Side-chain swaps in a minibinder against a LytTR-type domain

The target is an HTH LytTR-type domain-containing protein from Bacteroidota, and the sequence used here may be one domain of it. The site combines a largely hydrophobic helical stretch near the target's C-terminus with neighbouring strands and loops.

Target sequence: MQKEKIYIQSQTGISFLDIKDILYCVAEGNYTKIMMTDNSSYIVSKHLKKIEEQLPAPIFFRCHRSWIINLNHVKEMCRNQKHTLIMNNHEAIKLSVRNIAKFRKTIDLCFNSFKN

The starting binder has 75 residues and three helices: SAERFLRRLLRLVRRMLRRERKKKKGEKEEEMIRALEEMIREAKELIRLVREEGAESEEIKQRIMQLALRVAFSQ

Predicted starting complex, target first:
């Protein structure tokens, strides 16, 4: 069973956010910013780790110590050597070298069998 | 072809699921099992769609890429 909503407490009050509408979460100092698909955002006085615990893995992937992205809102993978995911709101998120290697390895395993 | 890629990806996820099921069970392991099962369902649906409509749709291409990312980052 998949959670549909998370509860957050922001400076404007309590909100119940639809998980499907979260693009990403980013740590900003002592706060976490939650960016939504409609370009609204929420500032929450919780560490990113606490937010991560409420979100379904691996759909929400901690790609950086300061970033959790929703893989279901990735629009494309950048084709040049910058190793960037483009989100549906057109923001670019760089992947670490380790995460790029993981993705390429998976693609190569599935693609290379095609050559035979 | 997109269908062949998806079948290979499905095979990989099934192996990952078997490995995960052999682990000592906890909440995180059960969440991963459910996630892997959902990846299998998505792969099967995408195979069906590719067979019926081809892989030209931007929606289908995007979903294939999203699935590949989830698989890669679950290993």
């Amino acid at each position: 069973m998949q959670k549909e909503k998370i509860y957050i407490q922001s400076q404007t009050g309590i909100s119940f956010l639809d998980i499907k509408d979260i693009l990403y979460c980013v740590a900003e100092g002592n706060y976490t910013k939650i960016m939504m698909t409609d370009n609204s955002s929420y500032i929450v006085s919780k560490h990113l780790k606490k937010i991560e615990e409420q979100l379904p893995a691996p759909i929400f992937f901690r790609c950086h110590r300061s970033w959790i992205i929703n893989l279901n809102h990735v629009k494309e993978m950048c084709r040049n050597q910058k190793h960037t995911l483009i989100m549906n709101n057109h923001e670019a998120i760089k992947l670490s070298v380790r995460n790029i290697a993981k993705f390429r390895k998976t693609i190569d395993l599935c693609f290379n069998s095609f050559k035979n | 072809s997109a269908e062949r890629f998806l079948r290979r990806l499905l095979r990989l996820v099934r192996r990952m699921l078997r490995r995960e099921r052999k682990k000592k069970k906890g909440e995180k392991e059960e969440e991963m099992i459910r996630a892997l099962e959902e990846m299998i369902r998505e792969a099967k649906e995408l195979i069906r769609l590719v067979r019926e409509e081809g892989a030209e749709s931007e929606e289908i291409k995007q979903r294939i890429m999203q699935l590949a990312l989830r698989v890669a980052f679950s290993q």

Every structure and binding outcome described here is computed, and none has been measured. Each round makes one swap in the parent, the best design so far.

1. What does A72L do in the binder's third helix? Predicted binding becomes much weaker. In the parent, Ala72 rests against the target's Phe103 and Thr106, whereas the leucine variant cannot be placed on the target with confidence. The likely reason is that the two helices meet too closely here to admit three more carbons. Alanine stays.

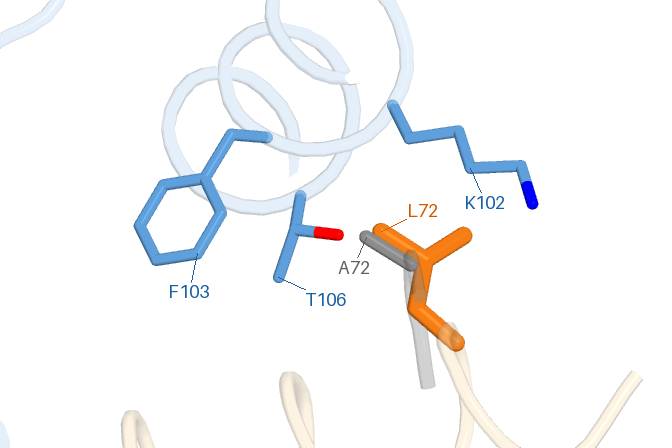
A72L is shown near target Lys102, Phe103 and Thr106, with the old side chain gray, the new one orange and the target's residues blue. Dashes in these pictures mark polar contacts in a single prediction; the text follows the consensus of the predictions, so the two can differ.

2. How does F73N fare, one position along? It gives much weaker predicted binding. The binder's Phe73 lies among target Phe61, Leu71, Leu95, Asn99 and Lys102, and with asparagine no reliable complex emerges. A short, polar amide is probably a poor substitute for a ring on this mostly greasy patch. The parent is unchanged.

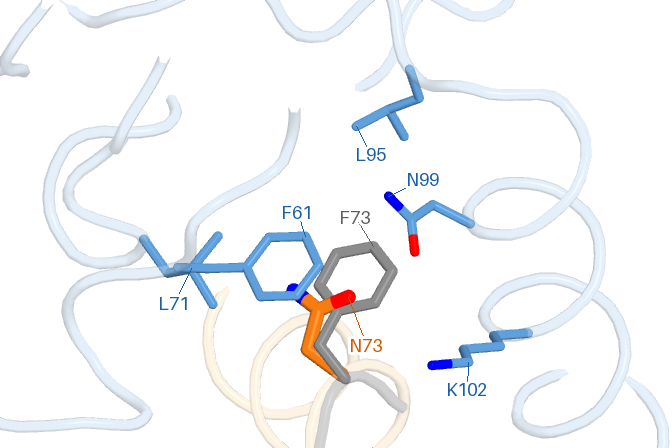
The F73N variant is laid onto the parent's pose, beside target Phe61, Leu71, Leu95, Asn99 and Lys102.

3. What follows when R4E reverses a charge in the first helix? Predicted binding is about the same. The binder's Arg4 leans on target Phe114, while glutamate finds no lasting partner, and binder Leu69 also loses touch with target Leu85. Neither contact seems essential. The swap is not kept.

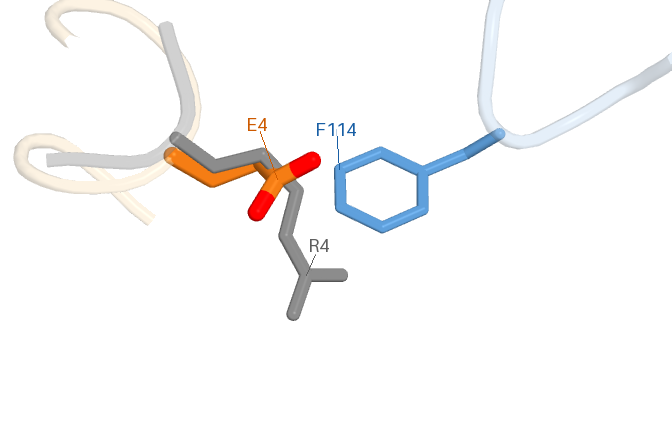
R4E is shown beside target Phe114.

4. What happens with F73L? There is little change in predicted binding. Leucine keeps the contacts with target Phe61, Leu71 and Asn99 but gives up Leu95 and Lys102. Set beside the asparagine result, this suggests that the position needs hydrophobic bulk more than it needs an aromatic ring. The parent retains phenylalanine.

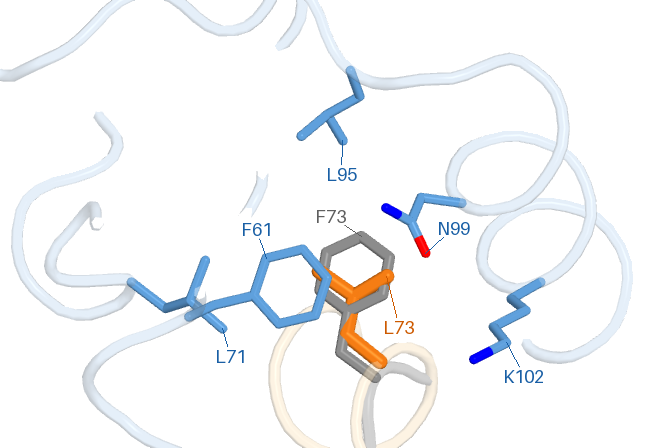
F73L is shown among target Phe61, Leu71, Leu95, Asn99 and Lys102.

5. How does the first helix respond to R8N? Predicted binding is stronger. The binder's Arg8 touches target Cys110 and Ser113 and hydrogen-bonds to the serine. Asparagine still touches Cys110 and bonds to Ser113, and it adds a hydrogen bond to the backbone of Cys110. That bond, made by a shorter side chain with less freedom to lose, plausibly explains the gain. This variant becomes the parent.

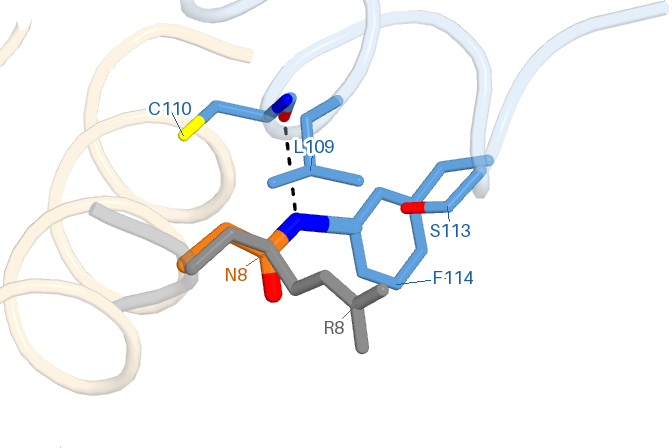
R8N is shown with target Leu109, Cys110, Ser113 and Phe114.

6. What comes of A68V in the third helix? The swap strengthens predicted binding. The binder's Ala68 only grazes target Phe103, Thr106 and Ile107, while valine settles against Phe103 and Ile107, apparently filling spare hydrophobic space. Elsewhere, binder Phe73 picks up target Leu95, binder Arg70 loses its hydrogen bond to target Asn72, and binder Ala72 parts from target Phe103. Valine is carried forward.

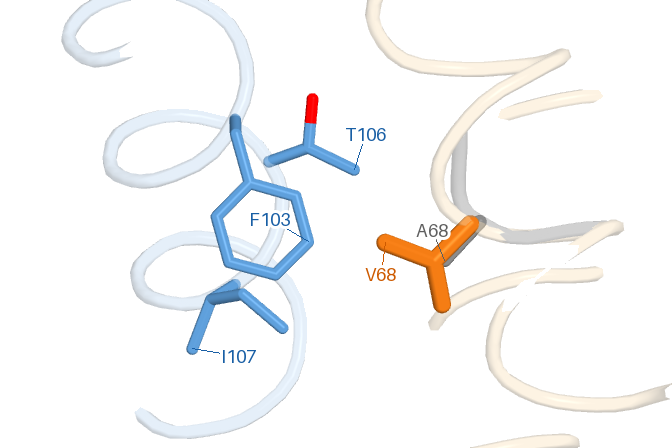
A68V is shown with target Phe103, Thr106 and Ile107.

7. What about S74V, at the end of that helix? Predicted binding holds level. The binder's Ser74 scarcely reaches target Pro58, whereas valine sits against it, and the backbone of binder Gln75 gains a hydrogen bond to target Lys102. The contacts do not explain why these additions bring no benefit. Serine remains.

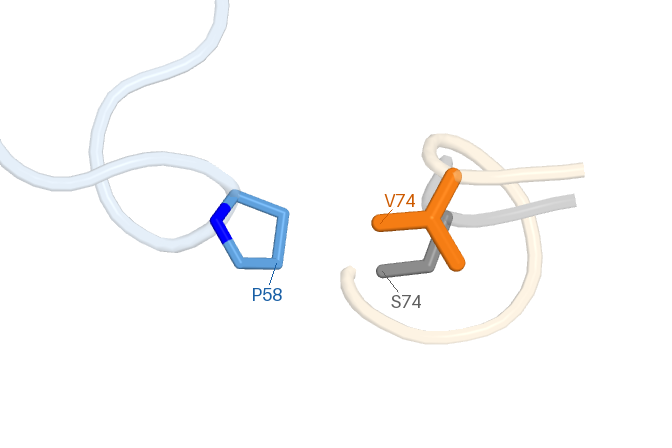
S74V is shown next to target Pro58.

8. What is the effect of L69E in the third helix? Predicted binding is far weaker. The binder's Leu69 nestles among target Leu71, Val74, Leu85 and Phe103, and the glutamate variant has no dependable bound arrangement. Burying a carboxylate among these nonpolar residues would strip away its water without offering a countercharge, which probably accounts for the loss. Leucine stays.

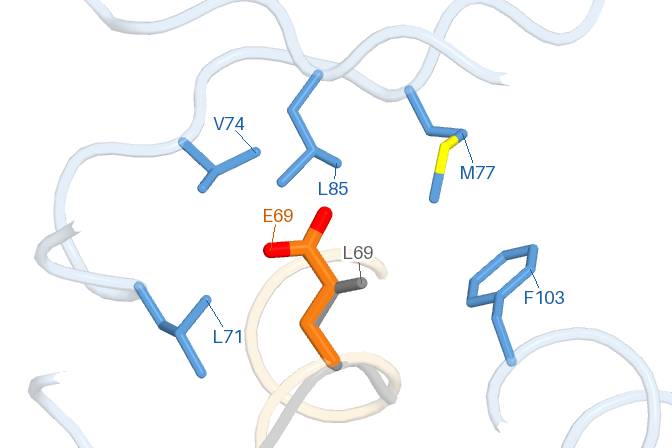
The L69E variant is laid onto the parent's pose, among target Leu71, Val74, Met77, Leu85 and Phe103.

9. How does A35G play out in the second helix? It leaves predicted binding much as it was. The methyl group of binder Ala35 meets target Pro58, and glycine, lacking that group, makes no consistent contact. This small touch on a target loop appears to contribute little. The swap is set aside.

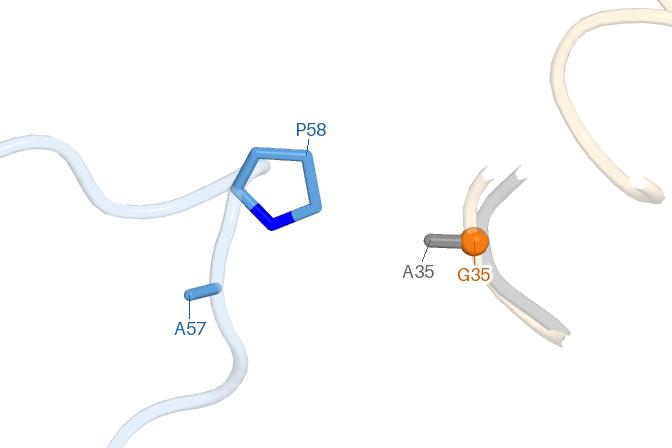
A35G is shown near target Ala57 and Pro58.

10. What does Q75A do at the binder's last residue? Predicted binding hardly moves. The binder's Gln75 hydrogen-bonds to target Thr106, and alanine has no stable contact in its place. A bond at a chain end, where mobility is often high and water competes, may be worth little. The parent keeps glutamine.

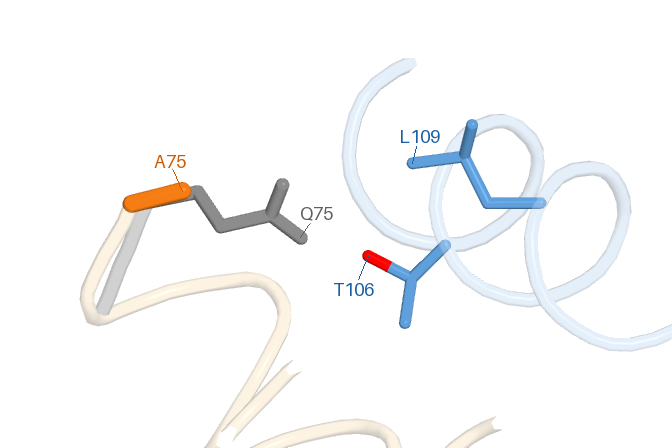
Q75A is shown with target Thr106 and Leu109.

11. Where does R34Y, in the second helix, leave the design? Its predicted binding is essentially unchanged. The binder's Arg34 brushes target Met1, while tyrosine lies against target Gln2. Contact with the very start of the target chain seems to offer little, and the swap is not adopted.

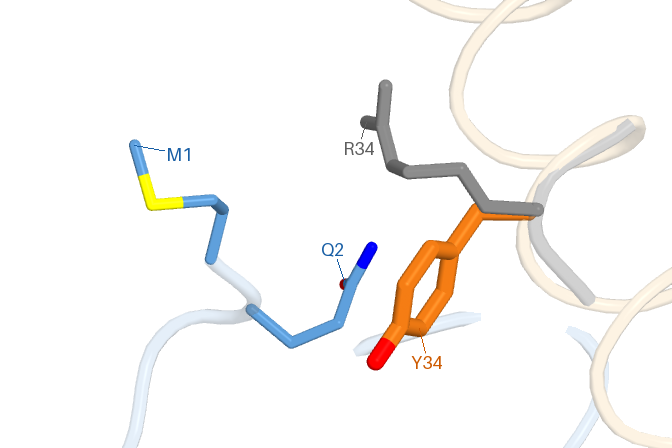
R34Y is shown beside target Met1 and Gln2.

12. What results from M65L in the third helix? Predicted binding grows stronger. Although binder Met65 touches target Val74 and Glu76 in the starting design, in this parent it only skims target Met77. Leucine engages target Val74, Glu76 and Phe103, while binder Phe73 lets go of target Leu95. The branched, less flexible side chain may seat more firmly between the target's strand and helix. This design is the new parent.

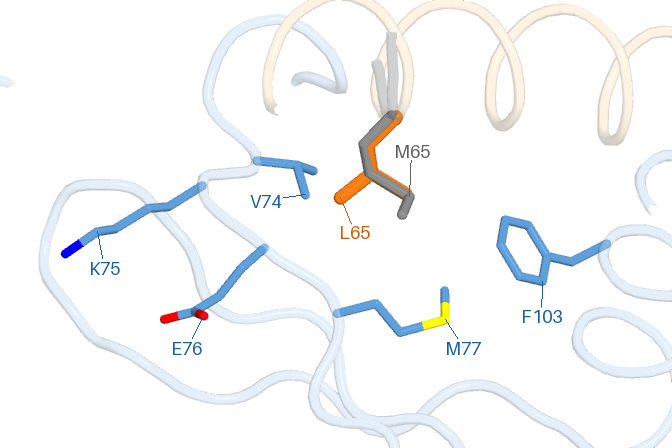
M65L is shown with target Val74, Lys75, Glu76, Met77 and Phe103.

13. How does N8D compare with that parent? It is weaker in predicted binding. Aspartate still touches target Cys110 but lacks the hydrogen bond that binder Asn8 makes to its backbone, and binder Val68 loses contact with target Ile107. Aspartate has nearly the shape of asparagine but no side-chain NH to donate, so the result suggests that a hydrogen-bond donor matters here. Asparagine is retained.

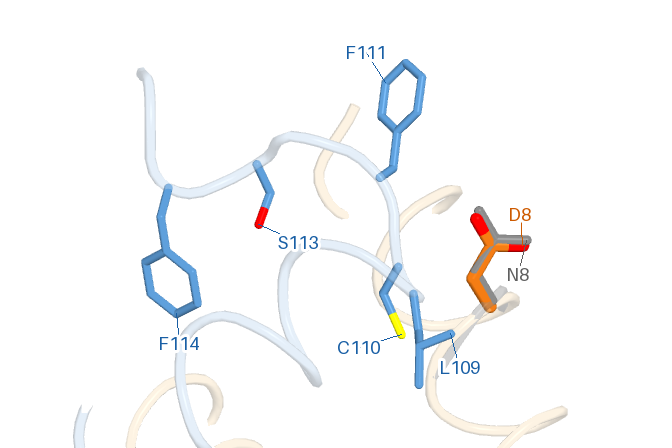
N8D is shown with target Leu109, Cys110, Phe111, Ser113 and Phe114.

14. What happens when E58K reverses a charge early in the third helix? Predicted binding stays about level. Neither glutamate nor lysine makes a persistent contact with the target, so the charge is probably too far from the interface to matter much. The parent stands.

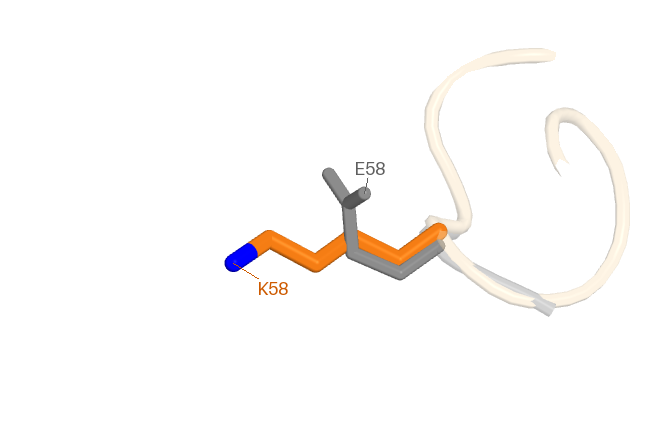
E58K is shown with no target residue close enough to be drawn.

15. What does N8K bring to the first helix? The swap weakens predicted binding. Lysine touches target Cys110 and forms a hydrogen bond to target Asn112, but the bond to the Cys110 backbone is gone. Arginine, aspartate and lysine all lack that bond and all trail asparagine, which suggests that the donor must also have a suitable reach. The binder keeps Asn8.

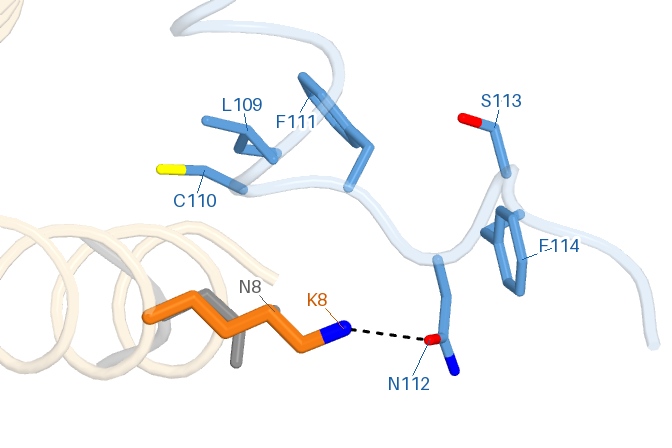
N8K is shown along the target stretch from Leu109 to Phe114.

16. How does A72L fare now that the parent carries R8N+M65L+A68V? Predicted binding is again much weaker. The binder's Ala72 now sits against target Lys102 and Thr106, and leucine once more leaves the complex without a trustworthy model. The nearby swaps do not appear to have opened any room, so alanine stays.

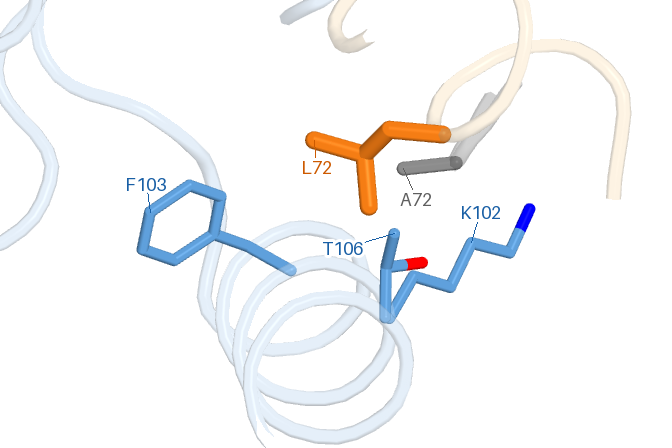
A72L is shown with target Lys102, Phe103 and Thr106.

17. What follows from A55G, in the loop before the third helix? No real difference appears in predicted binding. Neither alanine nor glycine holds a contact with the target, and any added loop flexibility seems to be tolerated. The swap is not carried forward.

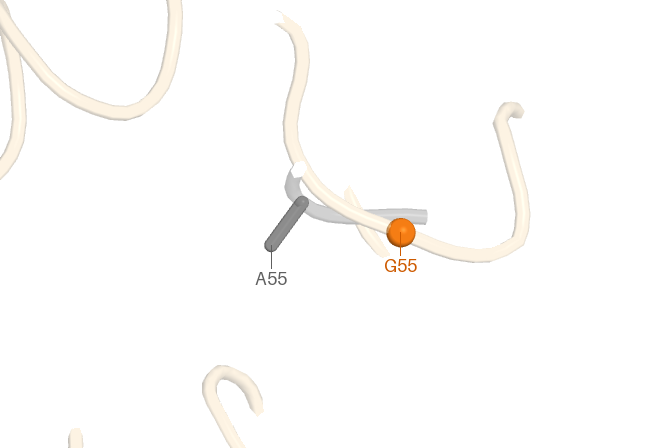
A55G is shown with no target residue near enough to appear.

18. What does R4Y do in the first helix? Predicted binding is similar to the parent's. By now binder Arg4 only grazes target Phe114, and tyrosine makes similarly faint contact with target Cys110 and Ser113. Together with R4E, this points to a peripheral position that accepts quite different side chains. Arginine remains.

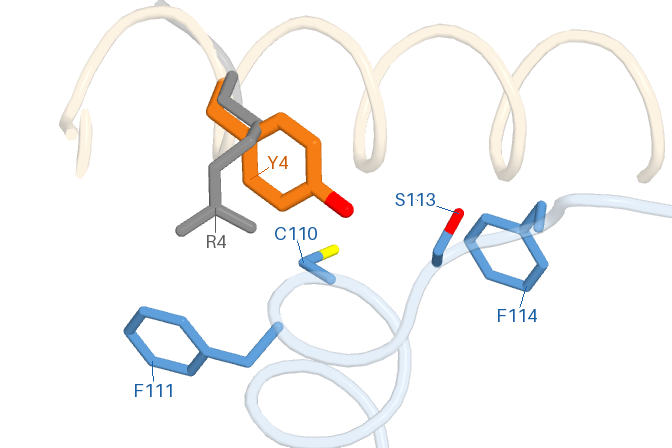
R4Y is shown near target Cys110, Phe111, Ser113 and Phe114.

19. What is the outcome of L69F in the third helix? Predicted binding comes out weaker. Phenylalanine keeps leucine's contacts with target Leu71, Val74, Leu85 and Phe103 and also reaches Met77 and Leu95. The contacts alone do not explain the decline, though the larger, rigid ring may crowd the pocket. The parent keeps leucine.

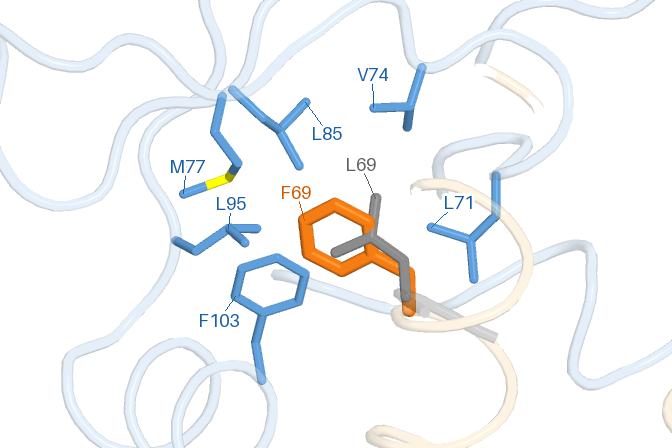
L69F is shown among target Leu71, Val74, Met77, Leu85, Leu95 and Phe103.

The best design overall is the one from round 12, carrying R8N+M65L+A68V. Its predicted binding is much stronger than that of the starting design, and its interface is modelled with confidence.

Final sequence: SAERFLRNLLRLVRRMLRRERKKKKGEKEEEMIRALEEMIREAKELIRLVREEGAESEEIKQRILQLVLRVAFSQ

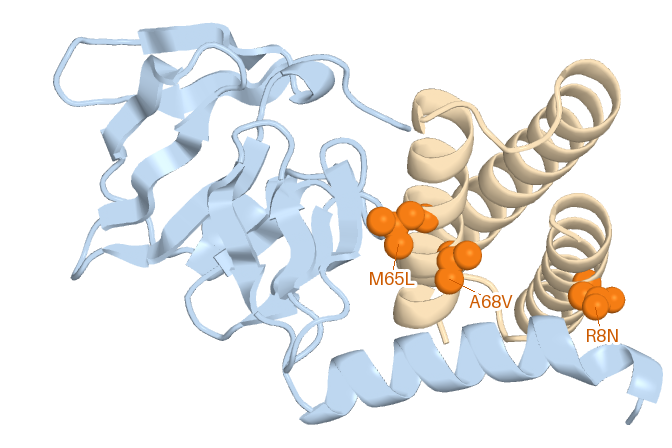
The whole final complex is shown with the target pale blue, the binder pale orange and the side chains of R8N+M65L+A68V as orange spheres.

Against this target, the predictions favor a third helix whose hydrophobic side chains are closely matched to the space available. Binder Leu65, Val68 and Leu69 gather around target Phe103, with leucine preferred to methionine at 65, valine to alanine at 68, and leucine to both phenylalanine and glutamate at 69. Binder position 72 favors a small alanine, while 73 accepts either phenylalanine or leucine against target Phe61 and Leu71.

On the first helix, the predictions favor asparagine at position 8, probably for its hydrogen bond to the backbone of target Cys110. Binder Phe5, Leu9 and Leu12 add nonpolar contacts along the same target helix, and binder Gln62 and Gln66 both hydrogen-bond to the backbone of target Val74, although no swap tests these five residues.

The changes to avoid are a buried charge or an aromatic ring at binder position 69, leucine-sized bulk at 72, a small polar residue at 73, and the charged alternatives tried at 8. The swaps at binder positions 4, 34, 35, 55, 58, 74 and 75 make little difference to predicted binding, which appears to depend more on fit at the centre of the site than on extra contacts around its rim.